Student: The target is a CSD domain-containing protein, and the site is a sheet with exposed aromatic rings among lysines and acidic residues. How does a binder cover those greasy rings while accommodating the charges beside them?

The target sequence is: MAVQGTVKWFNAEKGFGFISPDNGGADVFVHYSEIQSNGYRTLEENQRVEFEIGQGQKGPQAQAVRPL

The starting design, a 94-residue minibinder, is: GGVNYYNEVVKYFVRFPFLTSEGRIVEVQVYIWEDDGKYRARMAIDKYIRLSKKDIEKIIDRVAKEAGLSKKEKKEVAKSLKKQWKERVKELNQ

Co-folded model of the target and the binder:
């Protein structure tokens, strides 16, 4: 199920960041390879996104992240 | 997808339940990575949970113990987490 949220922080050099879900849960880790866009696979602070939360081996992570 | 990207970008991941000074039990997740020979860290906690200064100090101590950080690594991690904590306090007060 898709969730909406706001990018809290993204380090393009390291290729990962965190998204704050709108529902008030903890920030969710995102790897750049999960970014779905028509251009560059990067995110900016305060960018609005839609994404799915999957369970990685160490904890939750964002999947299928797309700009709103 | 269960692809684990943490090993590519994150050196340590620490996850534990924590009782805040306001009496809330929350899950704390802390990600630690290397940047320019220094450790950086970021915590993921429910966005509405307020953390006192005592709370952040306890979280840092717990993280250092669970991740087995040296004194130097603990100082670097603490700097990152306290910076994030200060930003969080400002955001929750807006």
């Amino acid at each position: 199920m898709a969730v909406q949220g706001t990018v809290k922080w993204f380090n393009a050099e390291k290729g990962f960041g965190f998204i704050s879900p709108d529902n008030g849960g903890a920030d969710v880790f995102v790897h750049y390879s999960e970014i779905q866009s028509n251009g560059y696979r990067t995110l900016e602070e305060n960018q609005r996104v839609e994404f799915e939360i999957g369970q990685g081996q160490k904890g939750p992570q964002a999947q299928a992240v797309r700009p709103l | 997808g269960g692809v684990n990207y943490y090993n590519e970008v994150v050196k340590y991941f620490v996850r534990f339940p924590f009782l805040t000074s306001e009496g809330r039990i929350v899950e704390v997740q802390v990600y630690i990575w290397e940047d320019d020979g220094k450790y950086r860290a970021r915590m993921a906690i429910d966005k509405y949970i307020r953390l006192s200064k005592k709370d952040i100090e306890k979280i840092i101590d717990r993280v250092a113990k669970e991740a087995g950080l040296s004194k130097k690594e603990k100082k670097e991690v603490a700097k990152s987490l306290k910076k994030q904590w200060k930003e969080r306090v400002k955001e929750l007060n807006q």

Tutor: We can ask that of each mutant, comparing it with the best design so far. All the structures and outcomes here are model predictions, untested by experiment.

Student: The binder's loop residue Asp46 only grazes target Gly25 and Ala26. How would aspartate 46 to tyrosine fare?

Tutor: Likely on par with the starting design. The ring lies against target Gly24 and Gly25, but binder Lys47 loses its hydrogen bonds to target Ser20 and the Pro21 backbone. Gains and losses may cancel.

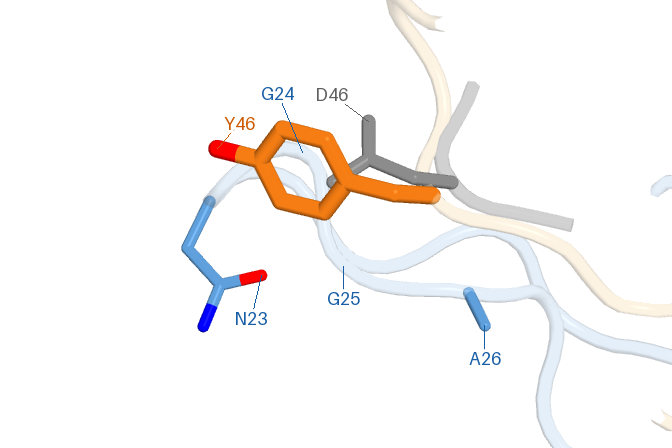
Aspartate 46 to tyrosine near target Gly24, Gly25 and Ala26, with the old side chain gray, the new one orange and target residues blue. These views use one predicted model apiece and draw its polar contacts as dashes; the text counts only contacts that most of the models share.

Student: Binder Gly1 brushes target Gln63, while Trp33, on the second strand, rests against target Trp9, Lys14 and Phe16. Does glycine 1 to asparagine with tryptophan 33 to isoleucine improve, impair or maintain binding?

Tutor: It likely impairs it severely, and no reliable pose emerges. Isoleucine lacks the broad ring that covers those aromatics, a plausible cause, though the paired mutations can't be separated.

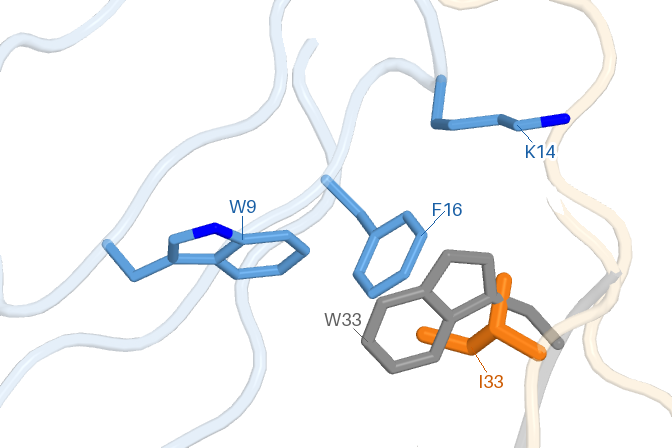
Tryptophan 33 to isoleucine, laid onto the earlier design's pose, with target Trp9, Lys14 and Phe16.

Student: In a binder loop, Lys47 hydrogen-bonds to target Ser20 and the Pro21 backbone and touches Gly24. Is lysine 47 to arginine worth making for tighter binding?

Tutor: Probably not; predicted binding looks unchanged. Arginine keeps those contacts and adds a backbone hydrogen bond with target Gly24. Either long, positive hydrogen-bond donor seems to serve.

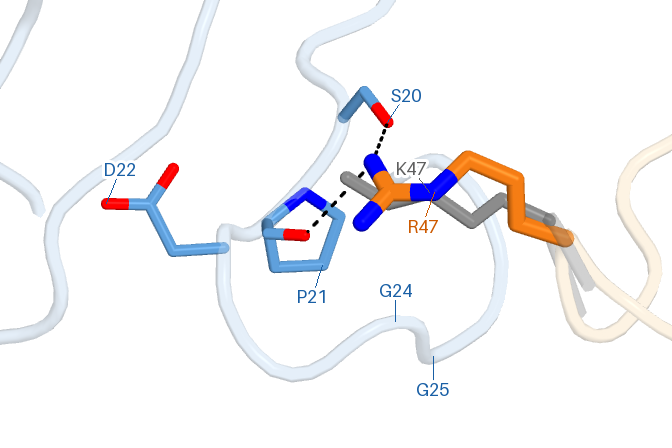
Lysine 47 to arginine beside target Ser20, Pro21 and Gly24.

Student: Asp35, on the binder's second strand, lies against target Lys14. What would aspartate 35 to lysine do?

Tutor: It is likely far worse, with no dependable placement on the target. Putting a positive charge beside target Lys14 presumably turns attraction into repulsion.

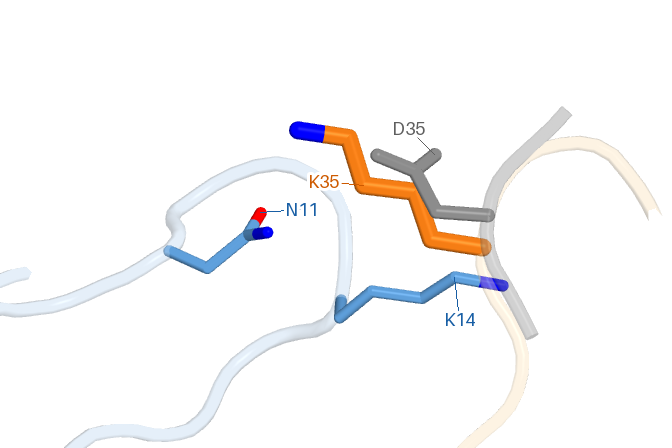
Aspartate 35 to lysine near target Asn11 and Lys14.

Student: Back to binder Gly1, near target Gln63, and Trp33, against target Trp9, Lys14 and Phe16. What is your estimate for glycine 1 to tyrosine with tryptophan 33 to methionine?

Tutor: Binding is likely much impaired, again without a trustworthy pose. Flexible methionine may be a poor substitute for a flat ring. Both pairs implicate Trp33, but both also alter Gly1.

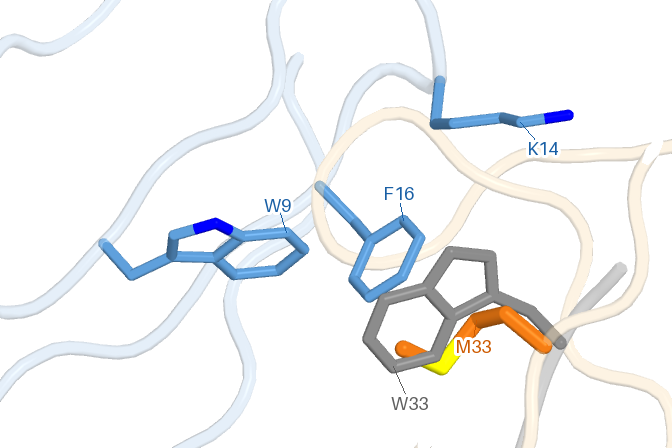
Tryptophan 33 to methionine, laid onto the earlier design's pose, with target Trp9, Lys14 and Phe16.

Student: Val3, in the binder's opening loop, skims target Gln61. Is valine 3 to asparagine worth synthesizing?

Tutor: Probably not, as predicted binding hardly moves. Asparagine only brushes target Glu34 and Gln61, and binder Tyr5 loses its hydrogen bond to target Ser33. The position appears peripheral.

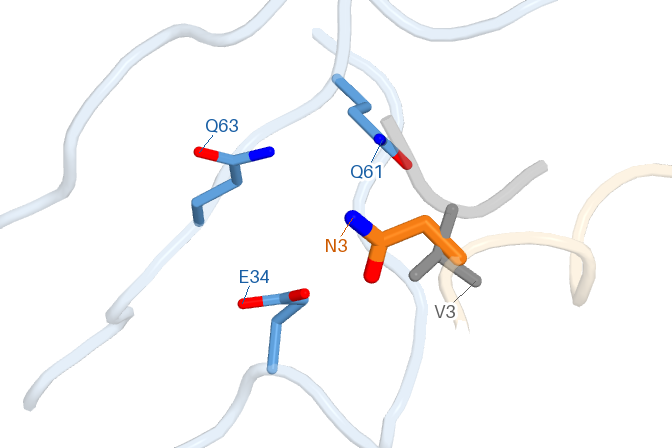
Valine 3 to asparagine near target Glu34, Gln61 and Gln63.

Student: Arg42, on the binder's third strand, sits against target Trp9 and Phe18. How would arginine 42 to methionine compare?

Tutor: Likely far better, and it becomes the best design so far. Methionine contacts target Lys8, Phe18 and Asp27, although the salt bridge from binder Glu91 to target Lys8 disappears. An uncharged, greasy side chain probably suits this spot because it covers Phe18 without bringing positive charge near Lys8.

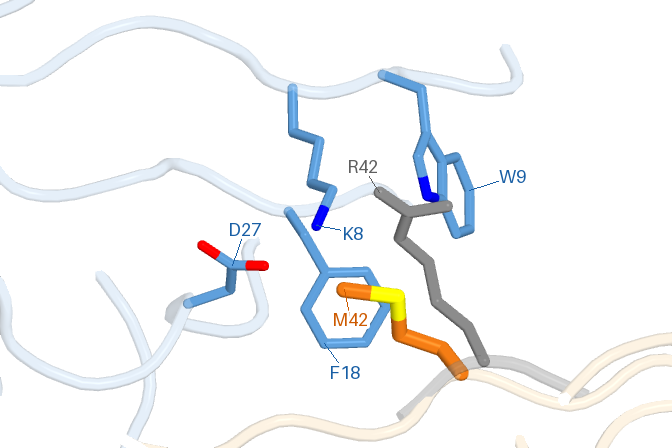
Arginine 42 to methionine among target Lys8, Trp9, Phe18 and Asp27.

Student: We carry Met42 forward, then. Binder Glu34 makes a backbone hydrogen bond to target Lys14, and the binder's loop residue Ile45 grazes target Ala26. Does glutamate 34 to aspartate with isoleucine 45 to asparagine help or hurt?

Tutor: It likely impairs binding. Asn45 settles against target Ala26, but Asp34 has no lasting contact and the pose shifts. The binder's first helix makes new contacts while losing hydrogen bonds to target Ser33, Lys58 and the Pro60 backbone. Either mutation could be responsible.

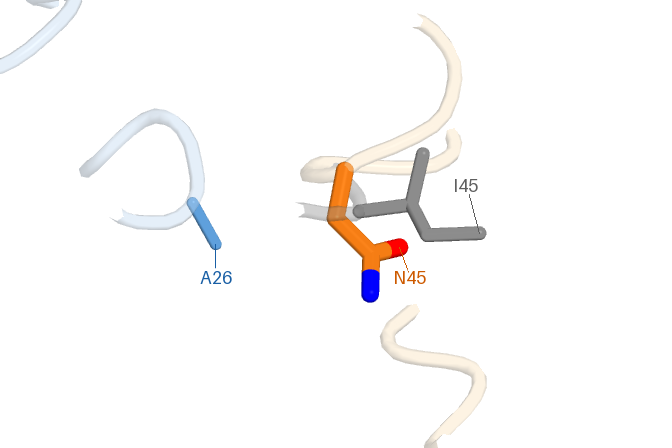
Isoleucine 45 to asparagine beside target Ala26.

Student: Binder Asp46 now lightly touches target Gly24, Gly25 and Ala26. Is aspartate 46 to alanine worth making?

Tutor: Probably not; predicted binding stays level. Alanine grazes the same residues, while binder Lys47 trades its bond to target Pro21 for one to the Gly25 backbone and a salt bridge with Asp27. Position 46 seems tolerant of both large and small residues.

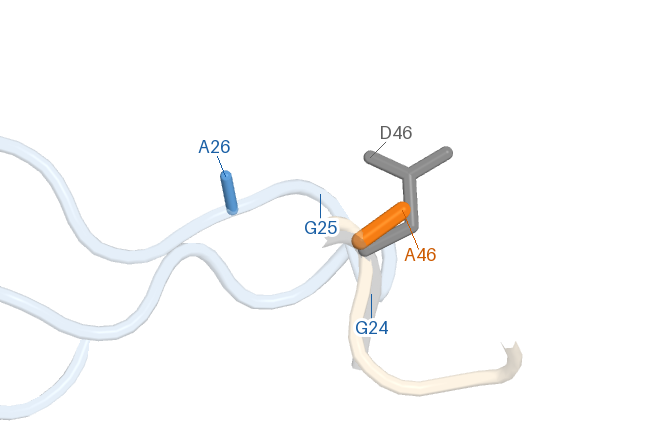
Aspartate 46 to alanine near target Gly24, Gly25 and Ala26.

Student: Binder Ile45 has only that faint contact with target Ala26. How would isoleucine 45 to alanine fare?

Tutor: Likely worse than the best design so far. Alanine skims target Gly25, Ala26 and Asp27, so the contacts don't explain the drop. Isoleucine may support the binder's own loop, which would also fit the asparagine mutant.

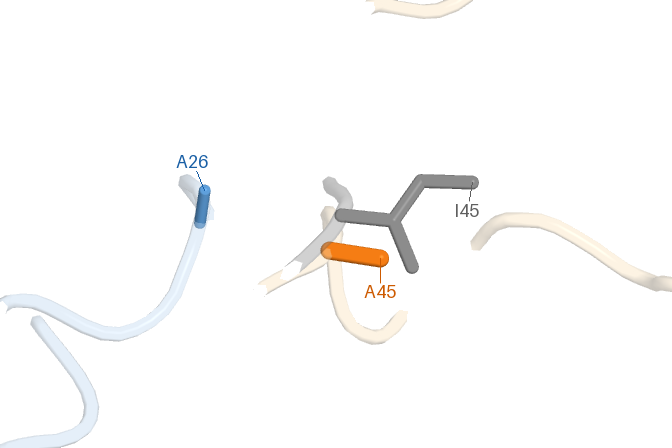
Isoleucine 45 to alanine beside target Ala26.

Student: Val9, in the binder's first helix, nestles against target Phe16 and Phe29, and Arg15, on its first strand, hydrogen-bonds to the target Lys58 backbone. What about valine 9 to leucine with arginine 15 to leucine?

Tutor: That likely impairs binding greatly. Leu9 touches target Phe16 and His31 but leaves Phe29, and Leu15 makes no stable contact. A poorer fit on the rings, the missing hydrogen bond, or both could account for it.

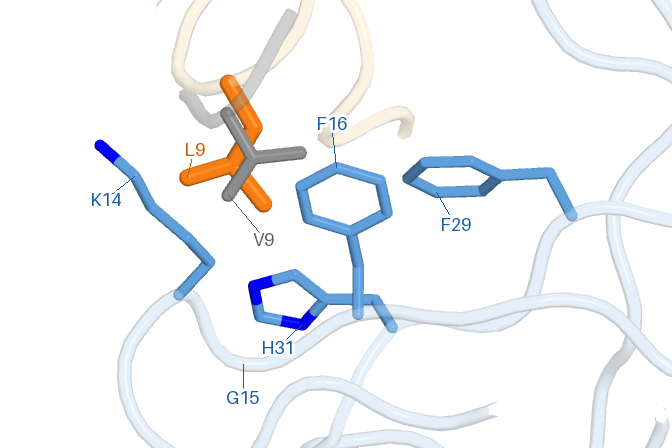
Valine 9 to leucine near target Phe16, Phe29 and His31.

Student: Tyr31, on the binder's second strand, covers target Phe18 and Phe29. Is tyrosine 31 to glutamate worth synthesizing?

Tutor: No, it probably binds far worse, and no convincing pose is found. A carboxylate is costly to strip of water, and two phenyl rings would offer little in return.

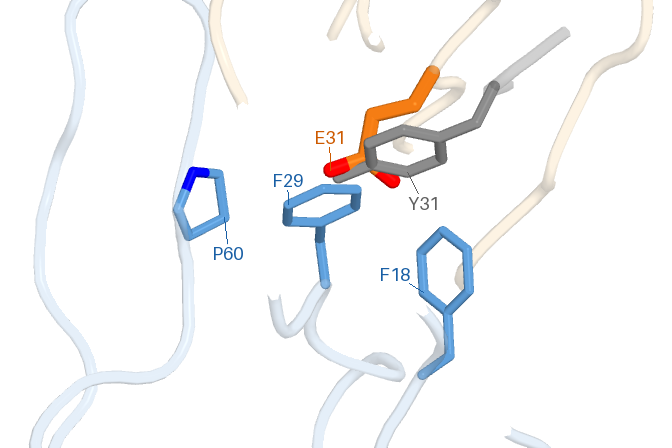
Tyrosine 31 to glutamate by target Phe18, Phe29 and Pro60.

Student: Binder Met42 contacts target Lys8, Phe18 and Asp27, and Asp46 brushes target Gly24, Gly25 and Ala26. How would methionine 42 to tryptophan with aspartate 46 to alanine compare?

Tutor: Likely better, so both mutations enter the best design so far. Trp42 lies against target Lys8, Trp9 and Phe18 and hydrogen-bonds to Asp27, and binder Glu91 regains its salt bridge with target Lys8. Ala46 still only grazes the loop and made little difference alone, so tryptophan probably supplies the gain. Its indole offers both a broad, uncharged face and a hydrogen-bond donor.

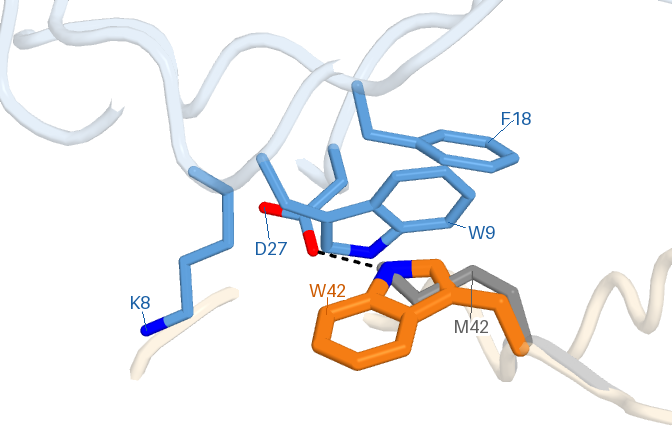
Methionine 42 to tryptophan among target Lys8, Trp9, Phe18 and Asp27.

Student: Tyr6, in the binder's first helix, touches target Phe29, Lys58 and Gly59 and hydrogen-bonds to the Gly59 and Pro60 backbone. Glu91, in its third helix, pairs with target Lys8. What do you expect from tyrosine 6 to phenylalanine with glutamate 91 to arginine?

Tutor: They likely maintain binding. Phe6 stays against target Phe29 and Lys58 without the hydrogen bonds, and Arg91 puts a like charge near target Lys8. The contacts would suggest a loss, so perhaps these polar interactions add little when water can replace them.

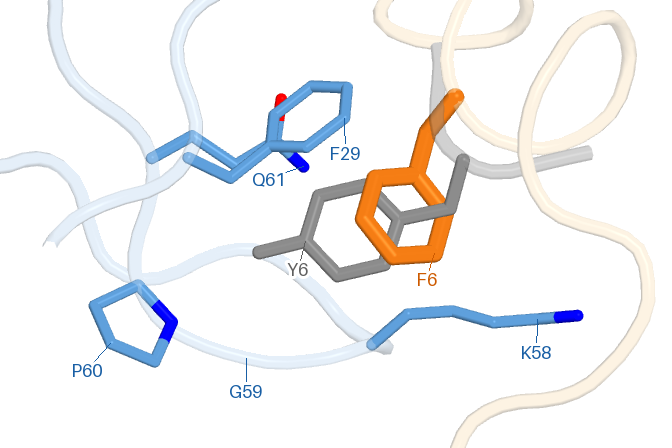
Tyrosine 6 to phenylalanine near target Phe29, Lys58, Gly59 and Pro60.

Student: The binder's own Lys58, in its second helix, has no lasting contact with the target. Is lysine 58 to glutamate worth making?

Tutor: Probably not; predicted binding looks the same. Glutamate doesn't engage the target either, so the charge is presumably too remote to matter.

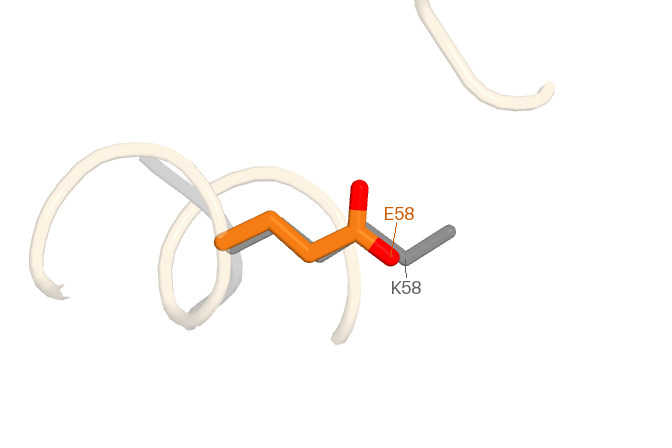
Lysine 58 to glutamate on the binder, with no target residue close enough to draw.

Student: Asn7, in the binder's first helix, hydrogen-bonds to target Lys58. How would asparagine 7 to aspartate fare?

Tutor: Likely on par with the best design so far. The hydrogen bond becomes a salt bridge, while binder Tyr5 loses contact with target Phe29 and Gln61. An exposed charge pair may barely repay the cost of displacing water.

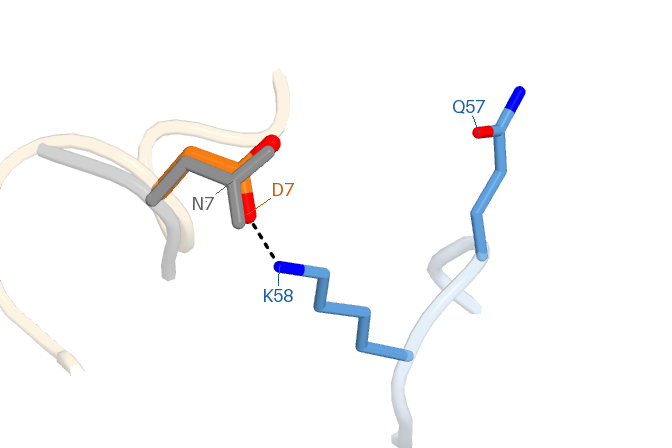
Asparagine 7 to aspartate beside target Gln57 and Lys58.

Student: Binder Tyr31 covers target Phe18 and Phe29, and Glu91 pairs with target Lys8. Does tyrosine 31 to tryptophan with glutamate 91 to lysine improve, impair or maintain binding?

Tutor: It likely impairs it. Trp31 still covers both rings, but Lys91 has no persistent partner, and binder Asn7 loses its bond to target Lys58. Since arginine was tolerated at 91, the larger ring may fit less well, though neither mutation is isolated.

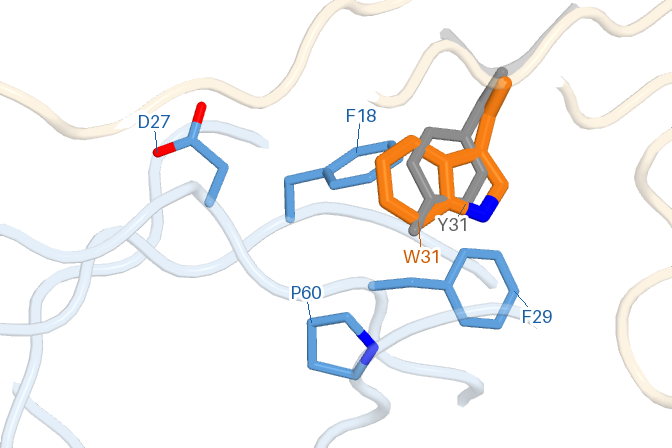
Tyrosine 31 to tryptophan near target Phe18, Asp27 and Phe29.

Student: Lys71, in the binder's third helix, makes no regular contact with the target. Is lysine 71 to glutamate worth synthesizing?

Tutor: Probably not, with predicted binding unchanged. Glutamate also stays clear of the target, and binder Tyr5 again slips off target Phe29 and Gln61 at no apparent cost.

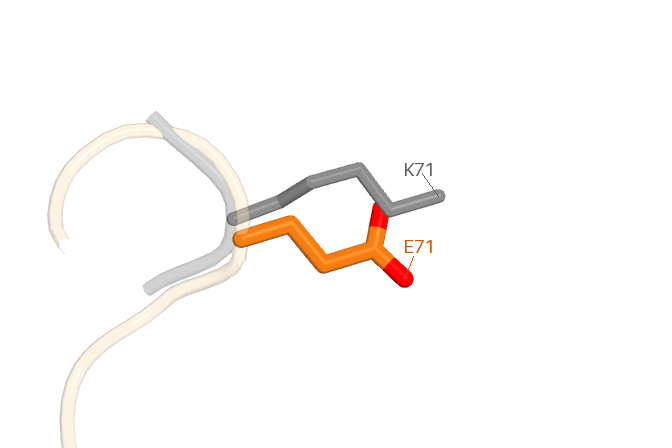
Lysine 71 to glutamate on the binder, with no target residue close enough to draw.

Student: Tyr39, on the binder's third strand, has no consistent target contact. How would tyrosine 39 to phenylalanine compare?

Tutor: Likely about the same. Phenylalanine finds no partner on the target either, so the hydroxyl appears dispensable for binding.

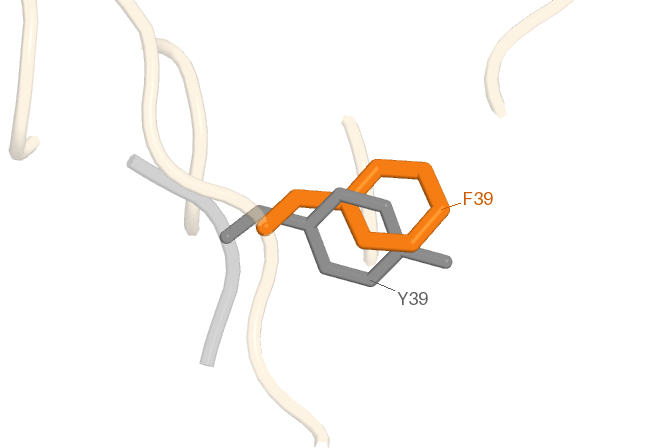
Tyrosine 39 to phenylalanine on the binder, with no target residue close enough to draw.

Student: Which design is best overall?

Tutor: The one carrying arginine 42 to tryptophan, reached through methionine, and aspartate 46 to alanine. It is predicted to bind far better than the starting design, with a confidently modelled interface.

Its sequence is: GGVNYYNEVVKYFVRFPFLTSEGRIVEVQVYIWEDDGKYRAWMAIAKYIRLSKKDIEKIIDRVAKEAGLSKKEKKEVAKSLKKQWKERVKELNQ

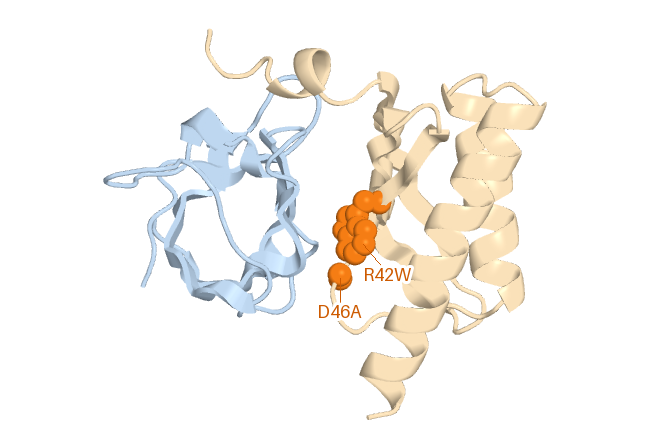
The whole final complex, with the target pale blue, the binder pale orange and the side chains that differ from the start as orange spheres.

Student: So what does this target want from a binder?

Tutor: The predictions favor covering its exposed aromatics with uncharged side chains that fit. Binder position 42 gives the clearest gain, ideally as a tryptophan that spans target Trp9 and Phe18 and donates a hydrogen bond to Asp27. They also favor keeping binder Tyr31 over target Phe18 and Phe29. On the weaker evidence of paired mutations, they favor binder Trp33 over target Trp9 and Phe16, and compact Val9 against target Phe16 and Phe29, with Arg15 retained.

Around that core, the modelled binder sets Tyr5 against target His31 and Ser33, an aromatic ring at 6 against target Phe29 and Lys58, and lysine or arginine at 47 against target Ser20 and Pro21. Binder Asp35 beside target Lys14 is worth keeping, as is Ile45 despite its faint contact.

The predictions argue against negative charge at binder position 31, positive charge at 35 or 42, and trimming Ile45. Extra polar contacts at the rim and charge reversals away from the interface are expected to add little.